Q: The target is 7,8-dihydroneopterin aldolase from Alphaproteobacteria: MYRIFVRDLVLFVEVGVYESEKNRQQRIRLNIELDCEDTIAAAQDRIRGVVCYFSVVERIRAMLAEGHINLIETVADRAALLCLEDTRVHEARVTVEKLDVLDDAASVGVTVSRRR
The starting nanobody, numbered sequentially: EVQLQESGGGLVQAGGSLRLSCAASGSTSNIRITGWYRQAPGKQREVVAVIYRLGYTQYVDSVKGRFTISRDNAKNTVYLQMNSLKPEDTAVYYCNVLFYRGGLEDEWGKGTLVTVSS

Predicted starting complex, target first:
Amino acid sequence: MYRIFVRDLVLFVEVGVYESEKNRQQRIRLNIELDCEDTIAAAQDRIRGVVCYFSVVERIRAMLAEGHINLIETVADRAALLCLEDTRVHEARVTVEKLDVLDDAASVGVTVSRRR
Amino acid sequence: EVQLQESGGGLVQAGGSLRLSCAASGSTSNIRITGWYRQAPGKQREVVAVIYRLGYTQYVDSVKGRFTISRDNAKNTVYLQMNSLKPEDTAVYYCNVLFYRGGLEDEWGKGTLVTVSS
């Protein structure tokens, strides 16, 4: 098993249940960890042989661009399930944080972990 | 440490244009994202446009096609070109930078007022 990660990915998305959060974007921070089947030797130094973190990020961007999502729990869950669509991913852990909700907290957030 | 100096706000007629500038000084090599936000009276601050270190940009739908964010790396300055301005664009506009200094941190400008009269 090897682990890929995306650390402190900041995205600007429509998320939240309150009317003040509708029709506007807010910044969220994602932290992603994927436990992957060890294919490194078989990959022969080719990107196709390993899980591509650029592809993971772009798929998450596309999912979030499809429309407003009410809950960051839903964002984290959908992102984790998206990552598991690559059969070489055995577990996906996704943390999603809103950075601008509370004046006296750095963030509020949720972590979702999904396994094959 | 990063310091931000905003400029370019003012009063303009509907349909007009303004260009906002956000000049960054200090430890600017670690800036990852620069953005423009706005806050209208009685409303929450909202993101308007952002530019990532590698050049990717993103806009809120209400300004898409009218506003352009750009960067001059030689001057450490990010611009917001605002065209076809509407009264609903009236707000205080803030510059924000996200930068890395032992962790991900941000810094805000003091804001510049944009007033669009009908």
């Amino acid at each position: 098993m090897y682990r890929i990660f995306v650390r402190d990915l900041v995205l600007f998305v429509e998320v939240g249940v309150y009317e003040s959060e509708k029709n506007r974007q807010q910044r969220i921070r994602l932290n992603i960890e994927l436990d992957c089947e060890d294919t490194i030797a078989a990959a022969q130094d080719r990107i196709r042989g390993v899980v591509c973190y650029f592809s993971v990020v772009e798929r998450i961007r596309a999912m979030l661009a499809e429309g407003h999502i009410n809950l960051i729990e839903t964002v984290a869950d959908r992102a984790a399930l998206l990552c598991l669509e690559d059969t070489r991913v055995h577990e996906a852990r996704v943390t999603v944080e809103k950075l601008d909700v509370l004046d006296d907290a750095a963030s509020v957030g949720v972590t979702v972990s999904r396994r094959r | 440490e990063v310091q931000l100096q905003e400029s370019g706000g003012g009063l303009v007629q509907a349909g007009g244009s303004l260009r906002l500038s956000c000049a960054a000084s200090g430890s600017t090599s670690n800036i990852r994202i620069t953005g423009w936000y706005r806050q209208a009276p009685g409303k929450q601050r909202e993101v308007v446009a952002v530019i990532y270190r590698l050049g990717y940009t993103q806009y809120v739908d209400s300004v898409k096609g009218r506003f352009t964010i750009s960067r001059d790396n030689a001057k450490n300055t990010v611009y917001l070109q605002m065209n076809s301005l509407k009264p609903e664009d009236t707000a205080v506009y803030y510059c924000n930078v996200l930068f890395y200094r032992g962790g991900l941190e941000d810094e805000w400008g003091k804001g510049t007022l944009v007033t669009v009269s009908s």

A: All structures and outcomes here are computed, and none has been confirmed by experiment.

Q: Is it worth mutating the binder's tyrosine 56 to proline? It sits in CDR2 and grazes target Arg61.

A: Not for binding; no real change is expected. Pro56 has no steady target contact, and binder Arg45 loses a backbone hydrogen bond to target Arg24. The tyrosine probably contributes little, but it stays.

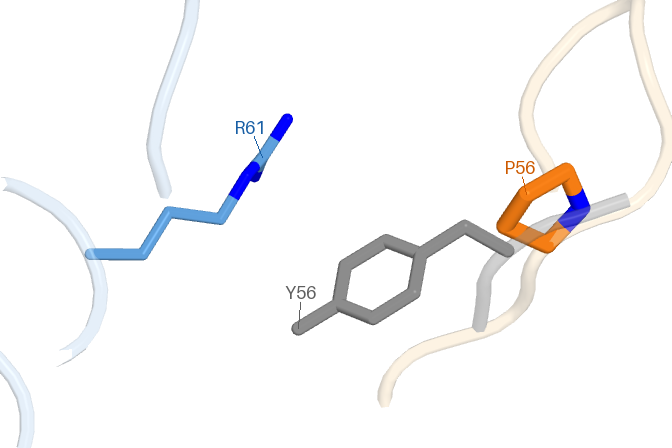
Tyrosine 56 to proline near target Arg61, with the old side chain gray, the new one orange and target residues blue. Here and below, any dashes link polar atoms that lie close in one sampled model; the discussion ignores those that don't recur across predictions.

Q: Does changing valine 50 to methionine and glutamine 58 to leucine improve affinity? Both CDR2 residues rest on target Phe12, and Gln58 also hydrogen bonds to its backbone and to target Gln25.

A: No, predicted affinity is poorer, with no reliable binding pose. Methionine may crowd Phe12, and leucine cannot make those hydrogen bonds, but their effects cannot be separated.

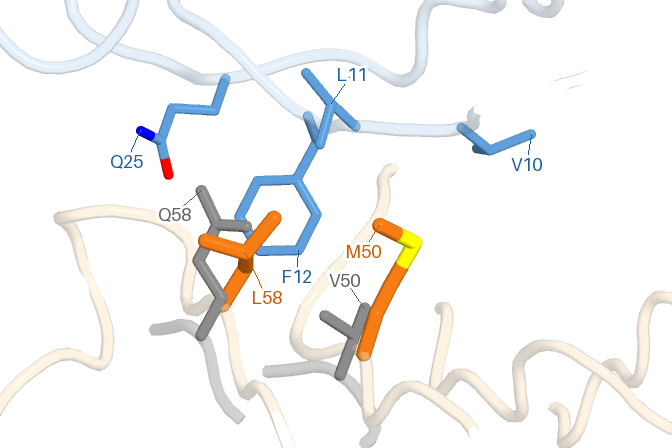
Valine 50 to methionine and glutamine 58 to leucine, with target Val10, Leu11, Phe12 and Gln25.

Q: Will the leucine 98 to glutamine variant bind worse? This CDR3 leucine lies against target Val10.

A: Yes, it is predicted to bind worse, and its placement on the target is uncertain. A polar amide is probably a poor cover for the hydrophobic valine.

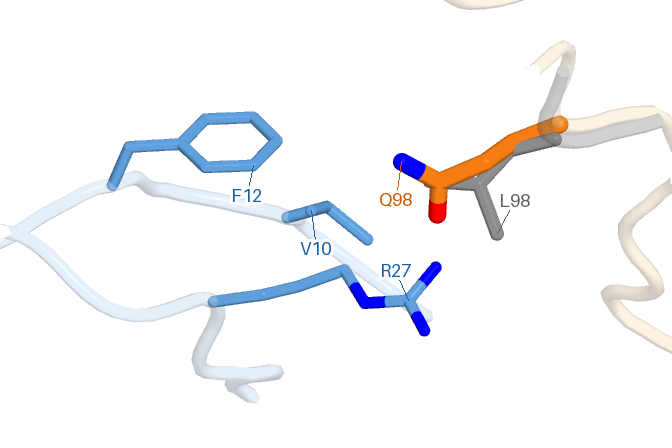
Leucine 98 to glutamine, with target Val10, Phe12 and Arg27.

Q: What about valine 50 to tryptophan with glutamine 58 to phenylalanine, again the pair contacting target Phe12? Worth it?

A: Probably not; binding is predicted to fall, and no dependable pose emerges. Aromatic rings can stack on phenylalanine, but these two together may need more room than there is.

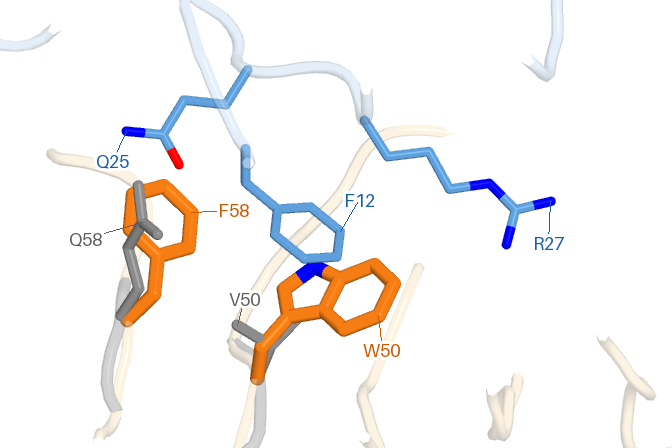
Valine 50 to tryptophan and glutamine 58 to phenylalanine, overlaid on the earlier design's pose, with target Phe12, Gln25 and Arg27.

Q: Asn96 in CDR3 just brushes target Arg27. Does asparagine 96 to alanine give better affinity?

A: No, poorer affinity is expected, and the pose becomes uncertain. So light a contact hardly explains this, though the amide may help position Arg27 or support the binder's loop.

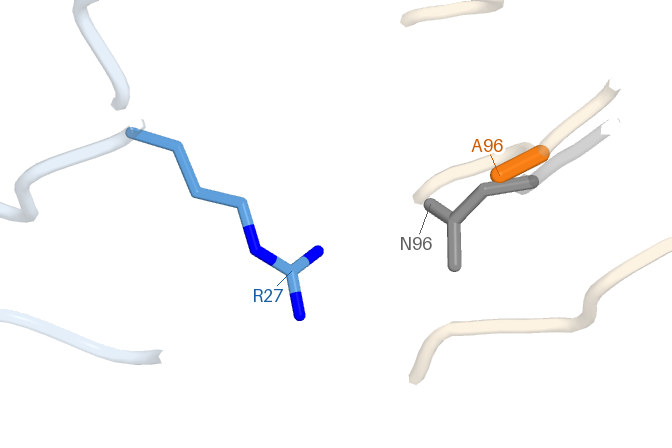
Asparagine 96 to alanine beside target Arg27.

Q: Will tyrosine 59 to leucine with leucine 98 to methionine bind worse? Tyr59 in CDR2 skims target Gln25, while Leu98 covers target Val10.

A: No, it is predicted to bind far better and becomes the running best. Leu59 makes no steady target contact, while Met98 lies against both Val10 and target Arg27. Binder Tyr100 gains a hydrogen bond to target Asp8, although the Arg45 bond to target Arg24 disappears. Methionine may help by reaching farther while staying hydrophobic, but neither mutation can be credited alone.

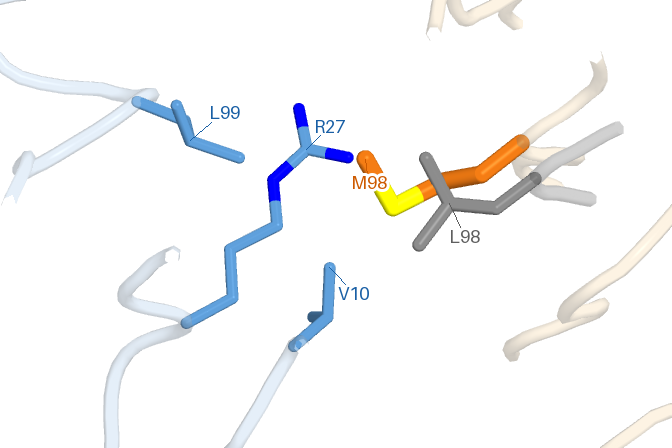
Leucine 98 to methionine, with target Val10, Arg27 and Leu99.

Q: Is isoleucine 33 to methionine worthwhile? This CDR1 residue sits against target Val10 and Phe12.

A: Probably not; a drop in binding is predicted. Met33 keeps both contacts, but binder Tyr52 no longer rests on Phe12. The stiffer, branched isoleucine may hold this cluster together better.

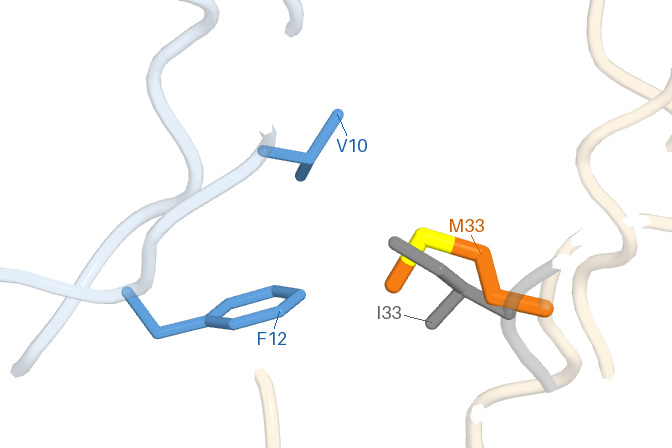
Isoleucine 33 to methionine, with target Val10 and Phe12.

Q: Leu104 in CDR3 leans on target Asp8. Does leucine 104 to valine beat the running best on affinity?

A: No, computed affinity is far poorer. Val104 touches Asp8 and also target Val10, but two hydrogen bonds vanish: binder Gln44 to target Arg24, and binder Asn96 to target Arg27. Binder Asp61 also approaches the like-charged target Glu14. The shorter side chain may shift how the whole nanobody sits.

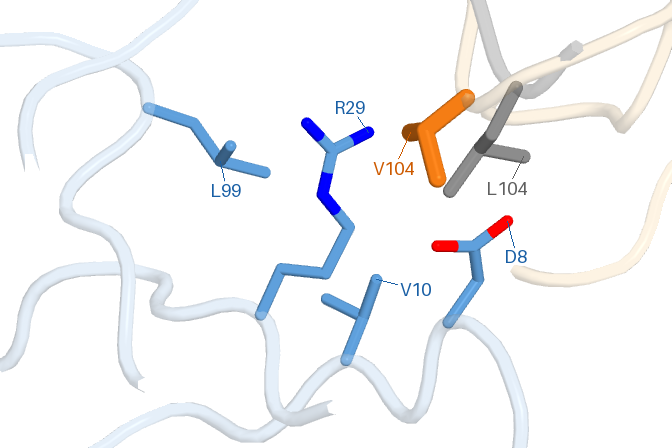
Leucine 104 to valine, with target Asp8, Val10, Arg29 and Leu99.

Q: Will aspartate 106 to tyrosine bind worse? The CDR3 aspartate forms a salt bridge with target Arg27.

A: Yes, far worse in the prediction, with no trustworthy pose. Tyrosine removes the negative charge that complements the arginine, and its bulk may add to the cost.

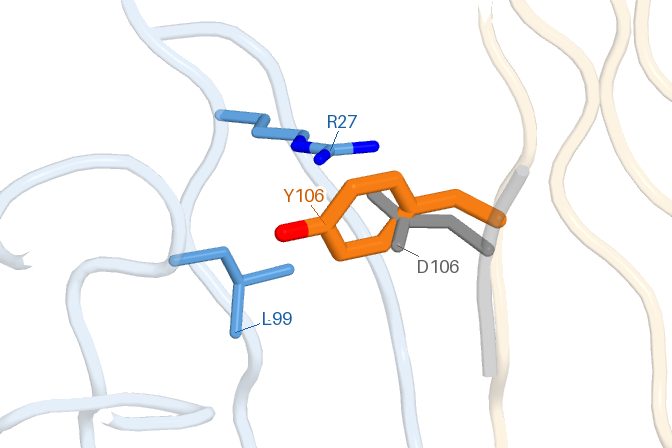
Aspartate 106 to tyrosine, with target Arg27 and Leu99.

Q: Is valine 50 to alanine with tyrosine 52 to glutamate worth it? Both touch target Phe12, and Tyr52 in CDR2 hydrogen bonds to the backbone of target Val10.

A: Probably not; binding is predicted to fall sharply. Ala50 still meets Phe12, but Glu52 only grazes Val10. Binder Gln58 loses its hydrogen bond to target Gln25 and settles against Phe12, while binder Tyr37 gains one to target Arg27. Losing the backbone bond and placing a charge by a hydrophobic patch could both hurt, though alanine may share the blame.

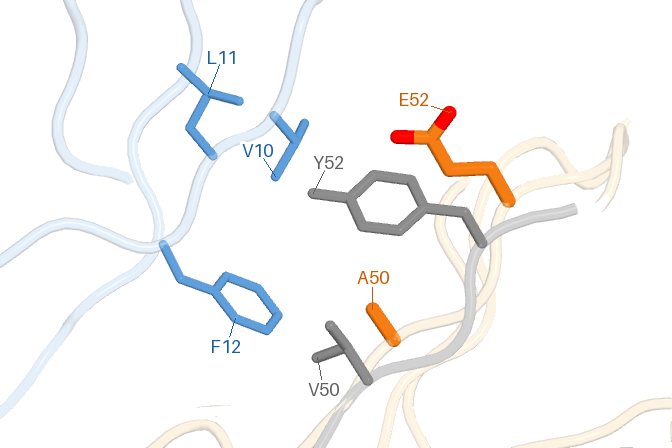
Valine 50 to alanine and tyrosine 52 to glutamate, with target Val10, Leu11 and Phe12.

Q: Does glutamine 58 to isoleucine raise affinity? In the running best, Gln58 hydrogen bonds to target Gln25 and the backbone of target Phe12.

A: Yes, predicted affinity is better, and the mutation is carried forward. Ile58 gives up both bonds and only lightly touches those residues, so the contacts do not explain the gain. Isoleucine's branched shape may suit the binder's local strand. The bonds appear dispensable here, which casts more suspicion on position 50 in the earlier pairs that also changed Gln58.

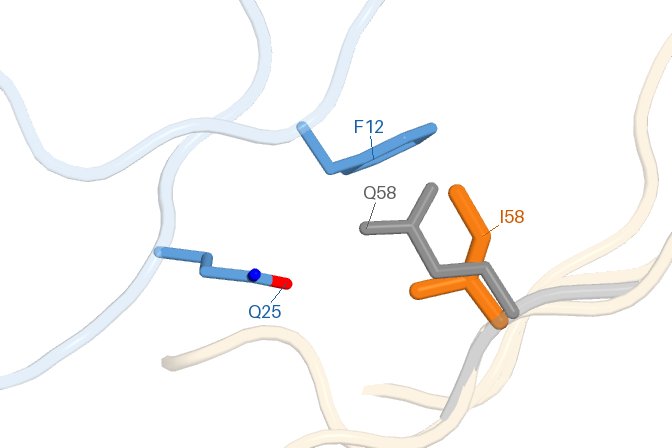
Glutamine 58 to isoleucine, with target Phe12 and Gln25.

Q: Will tyrosine 52 to phenylalanine bind worse, given that Tyr52 hydrogen bonds to the target's Val10 backbone?

A: Yes, weaker binding is expected. Phe52 just skims Val10 and target Phe12, although binder Arg45 regains its backbone bond to target Arg24. Since only a hydroxyl is removed, its hydrogen bond probably matters.

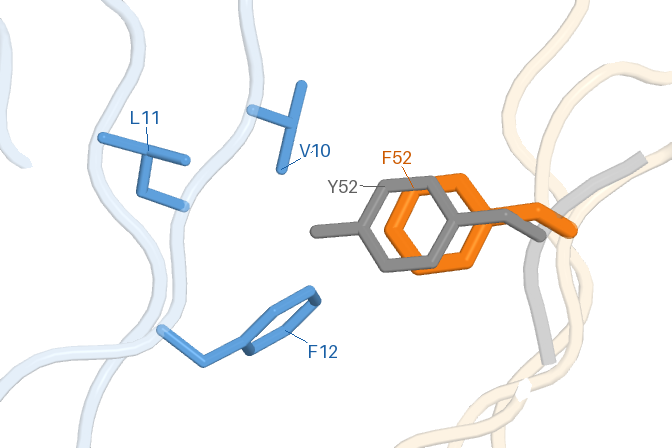
Tyrosine 52 to phenylalanine, with target Val10, Leu11 and Phe12.

Q: Is tyrosine 52 to leucine with isoleucine 58 to phenylalanine worth trying? Tyr52 has that backbone bond, and Ile58 brushes target Phe12 and Gln25.

A: Probably not; a large loss of binding is predicted. Phe58 presses against both residues, but Leu52 has no lasting target contact. Losing tyrosine's ring and hydroxyl is a plausible cause, though Phe58 may also contribute.

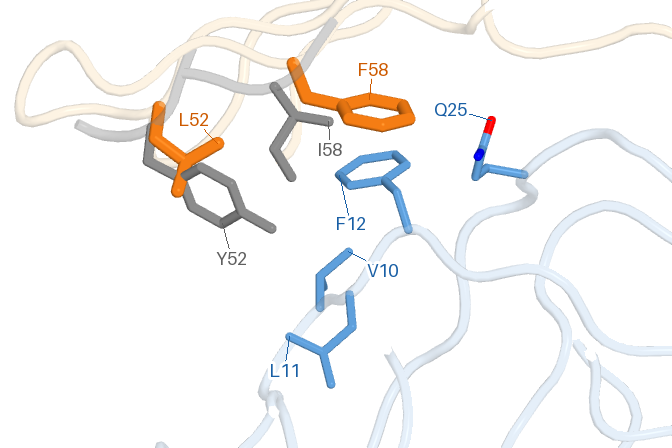
Tyrosine 52 to leucine and isoleucine 58 to phenylalanine, with target Val10, Leu11, Phe12 and Gln25.

Q: Tyr56 still only grazes target Arg61. Does tyrosine 56 to arginine give better affinity than the running best?

A: Yes, modelled affinity is better, and this becomes the running best. Arg56 lies against Arg61 despite their shared positive charge. Arginines can stack their flat ends where water screens the repulsion, which may add a contact that neither tyrosine nor proline makes well.

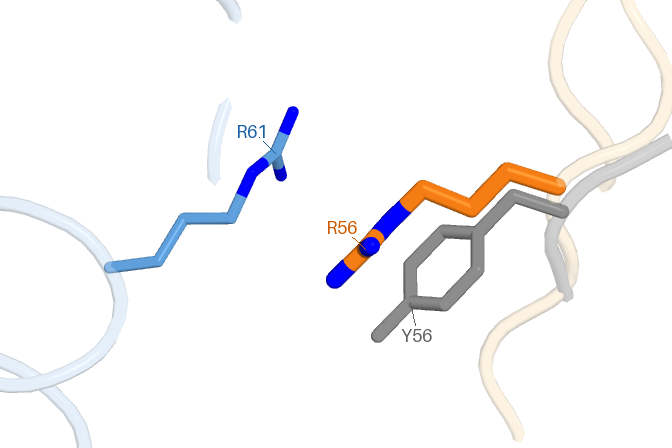
Tyrosine 56 to arginine beside target Arg61.

Q: Will aspartate 106 to glycine, at the salt bridge with target Arg27, bind worse?

A: Yes, it is predicted to bind worse. Gly106 makes no steady target contact, though binder Tyr52 now rests on target Phe12. With both a tiny and a bulky replacement losing ground, the missing charge is the likely common cause.

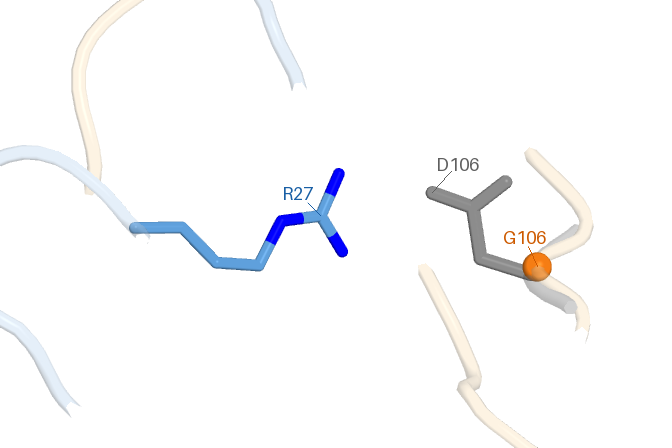
Aspartate 106 to glycine beside target Arg27.

Q: Is tyrosine 52 to arginine worth it, at the hydrogen bond to the target's Val10 backbone?

A: Probably not; predicted binding drops steeply. Arg52 keeps that bond but brings positive charge near target Arg61, and binder Val60 gains contact with target Gln25. Repulsion may be uncompensated here because, unlike Arg56, it does not lie against Arg61. The bond alone seems insufficient without tyrosine's neutral ring.

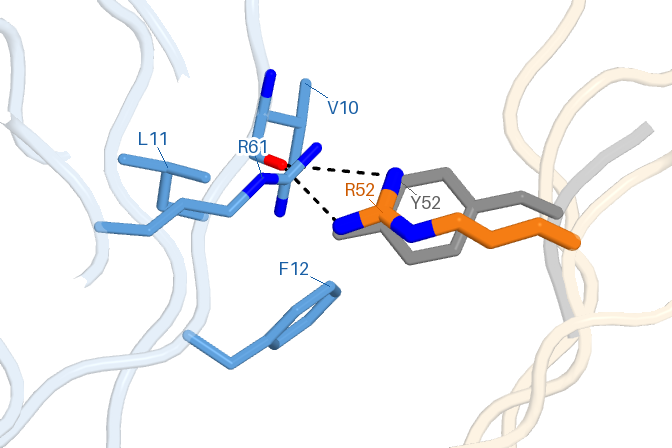
Tyrosine 52 to arginine, with target Val10, Leu11, Phe12 and Arg61.

Q: Which design is best overall?

A: The one combining tyrosine 56 to arginine, glutamine 58 to isoleucine, tyrosine 59 to leucine and leucine 98 to methionine. It is predicted to bind far better than the start, with moderate confidence in its interface.

Its sequence is: EVQLQESGGGLVQAGGSLRLSCAASGSTSNIRITGWYRQAPGKQREVVAVIYRLGRTILVDSVKGRFTISRDNAKNTVYLQMNSLKPEDTAVYYCNVMFYRGGLEDEWGKGTLVTVSS

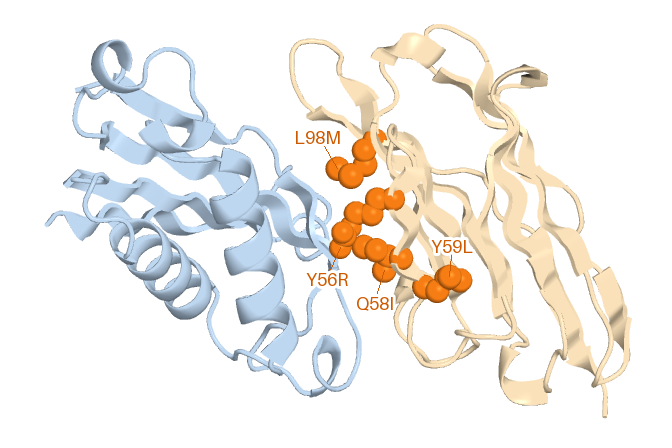
The whole final complex, with the target pale blue, the binder pale orange and side chains that differ from the start as orange spheres.

Q: What does this target want from a binder?

A: The predictions favor hydrophobic cover for the target's strand residues Val10 and Phe12: binder Ile33 and Met98 on the first, Val47 and Val50 on the second. They also favor polar partners around that patch, with binder Tyr52 bonding to the Val10 backbone, Asp106 and Asn96 engaging target Arg27, and Tyr100 bonding to target Asp8 alongside Leu104. At the edges, they prefer isoleucine at binder position 58 and arginine at 56, against target Arg61.

They disfavor replacing the binder's Tyr52, removing the charge at 106 or the amide at 96, shortening Leu104, and putting methionine at 33 or glutamine at 98. Bulk at 50 also looks risky, although that position never changes alone.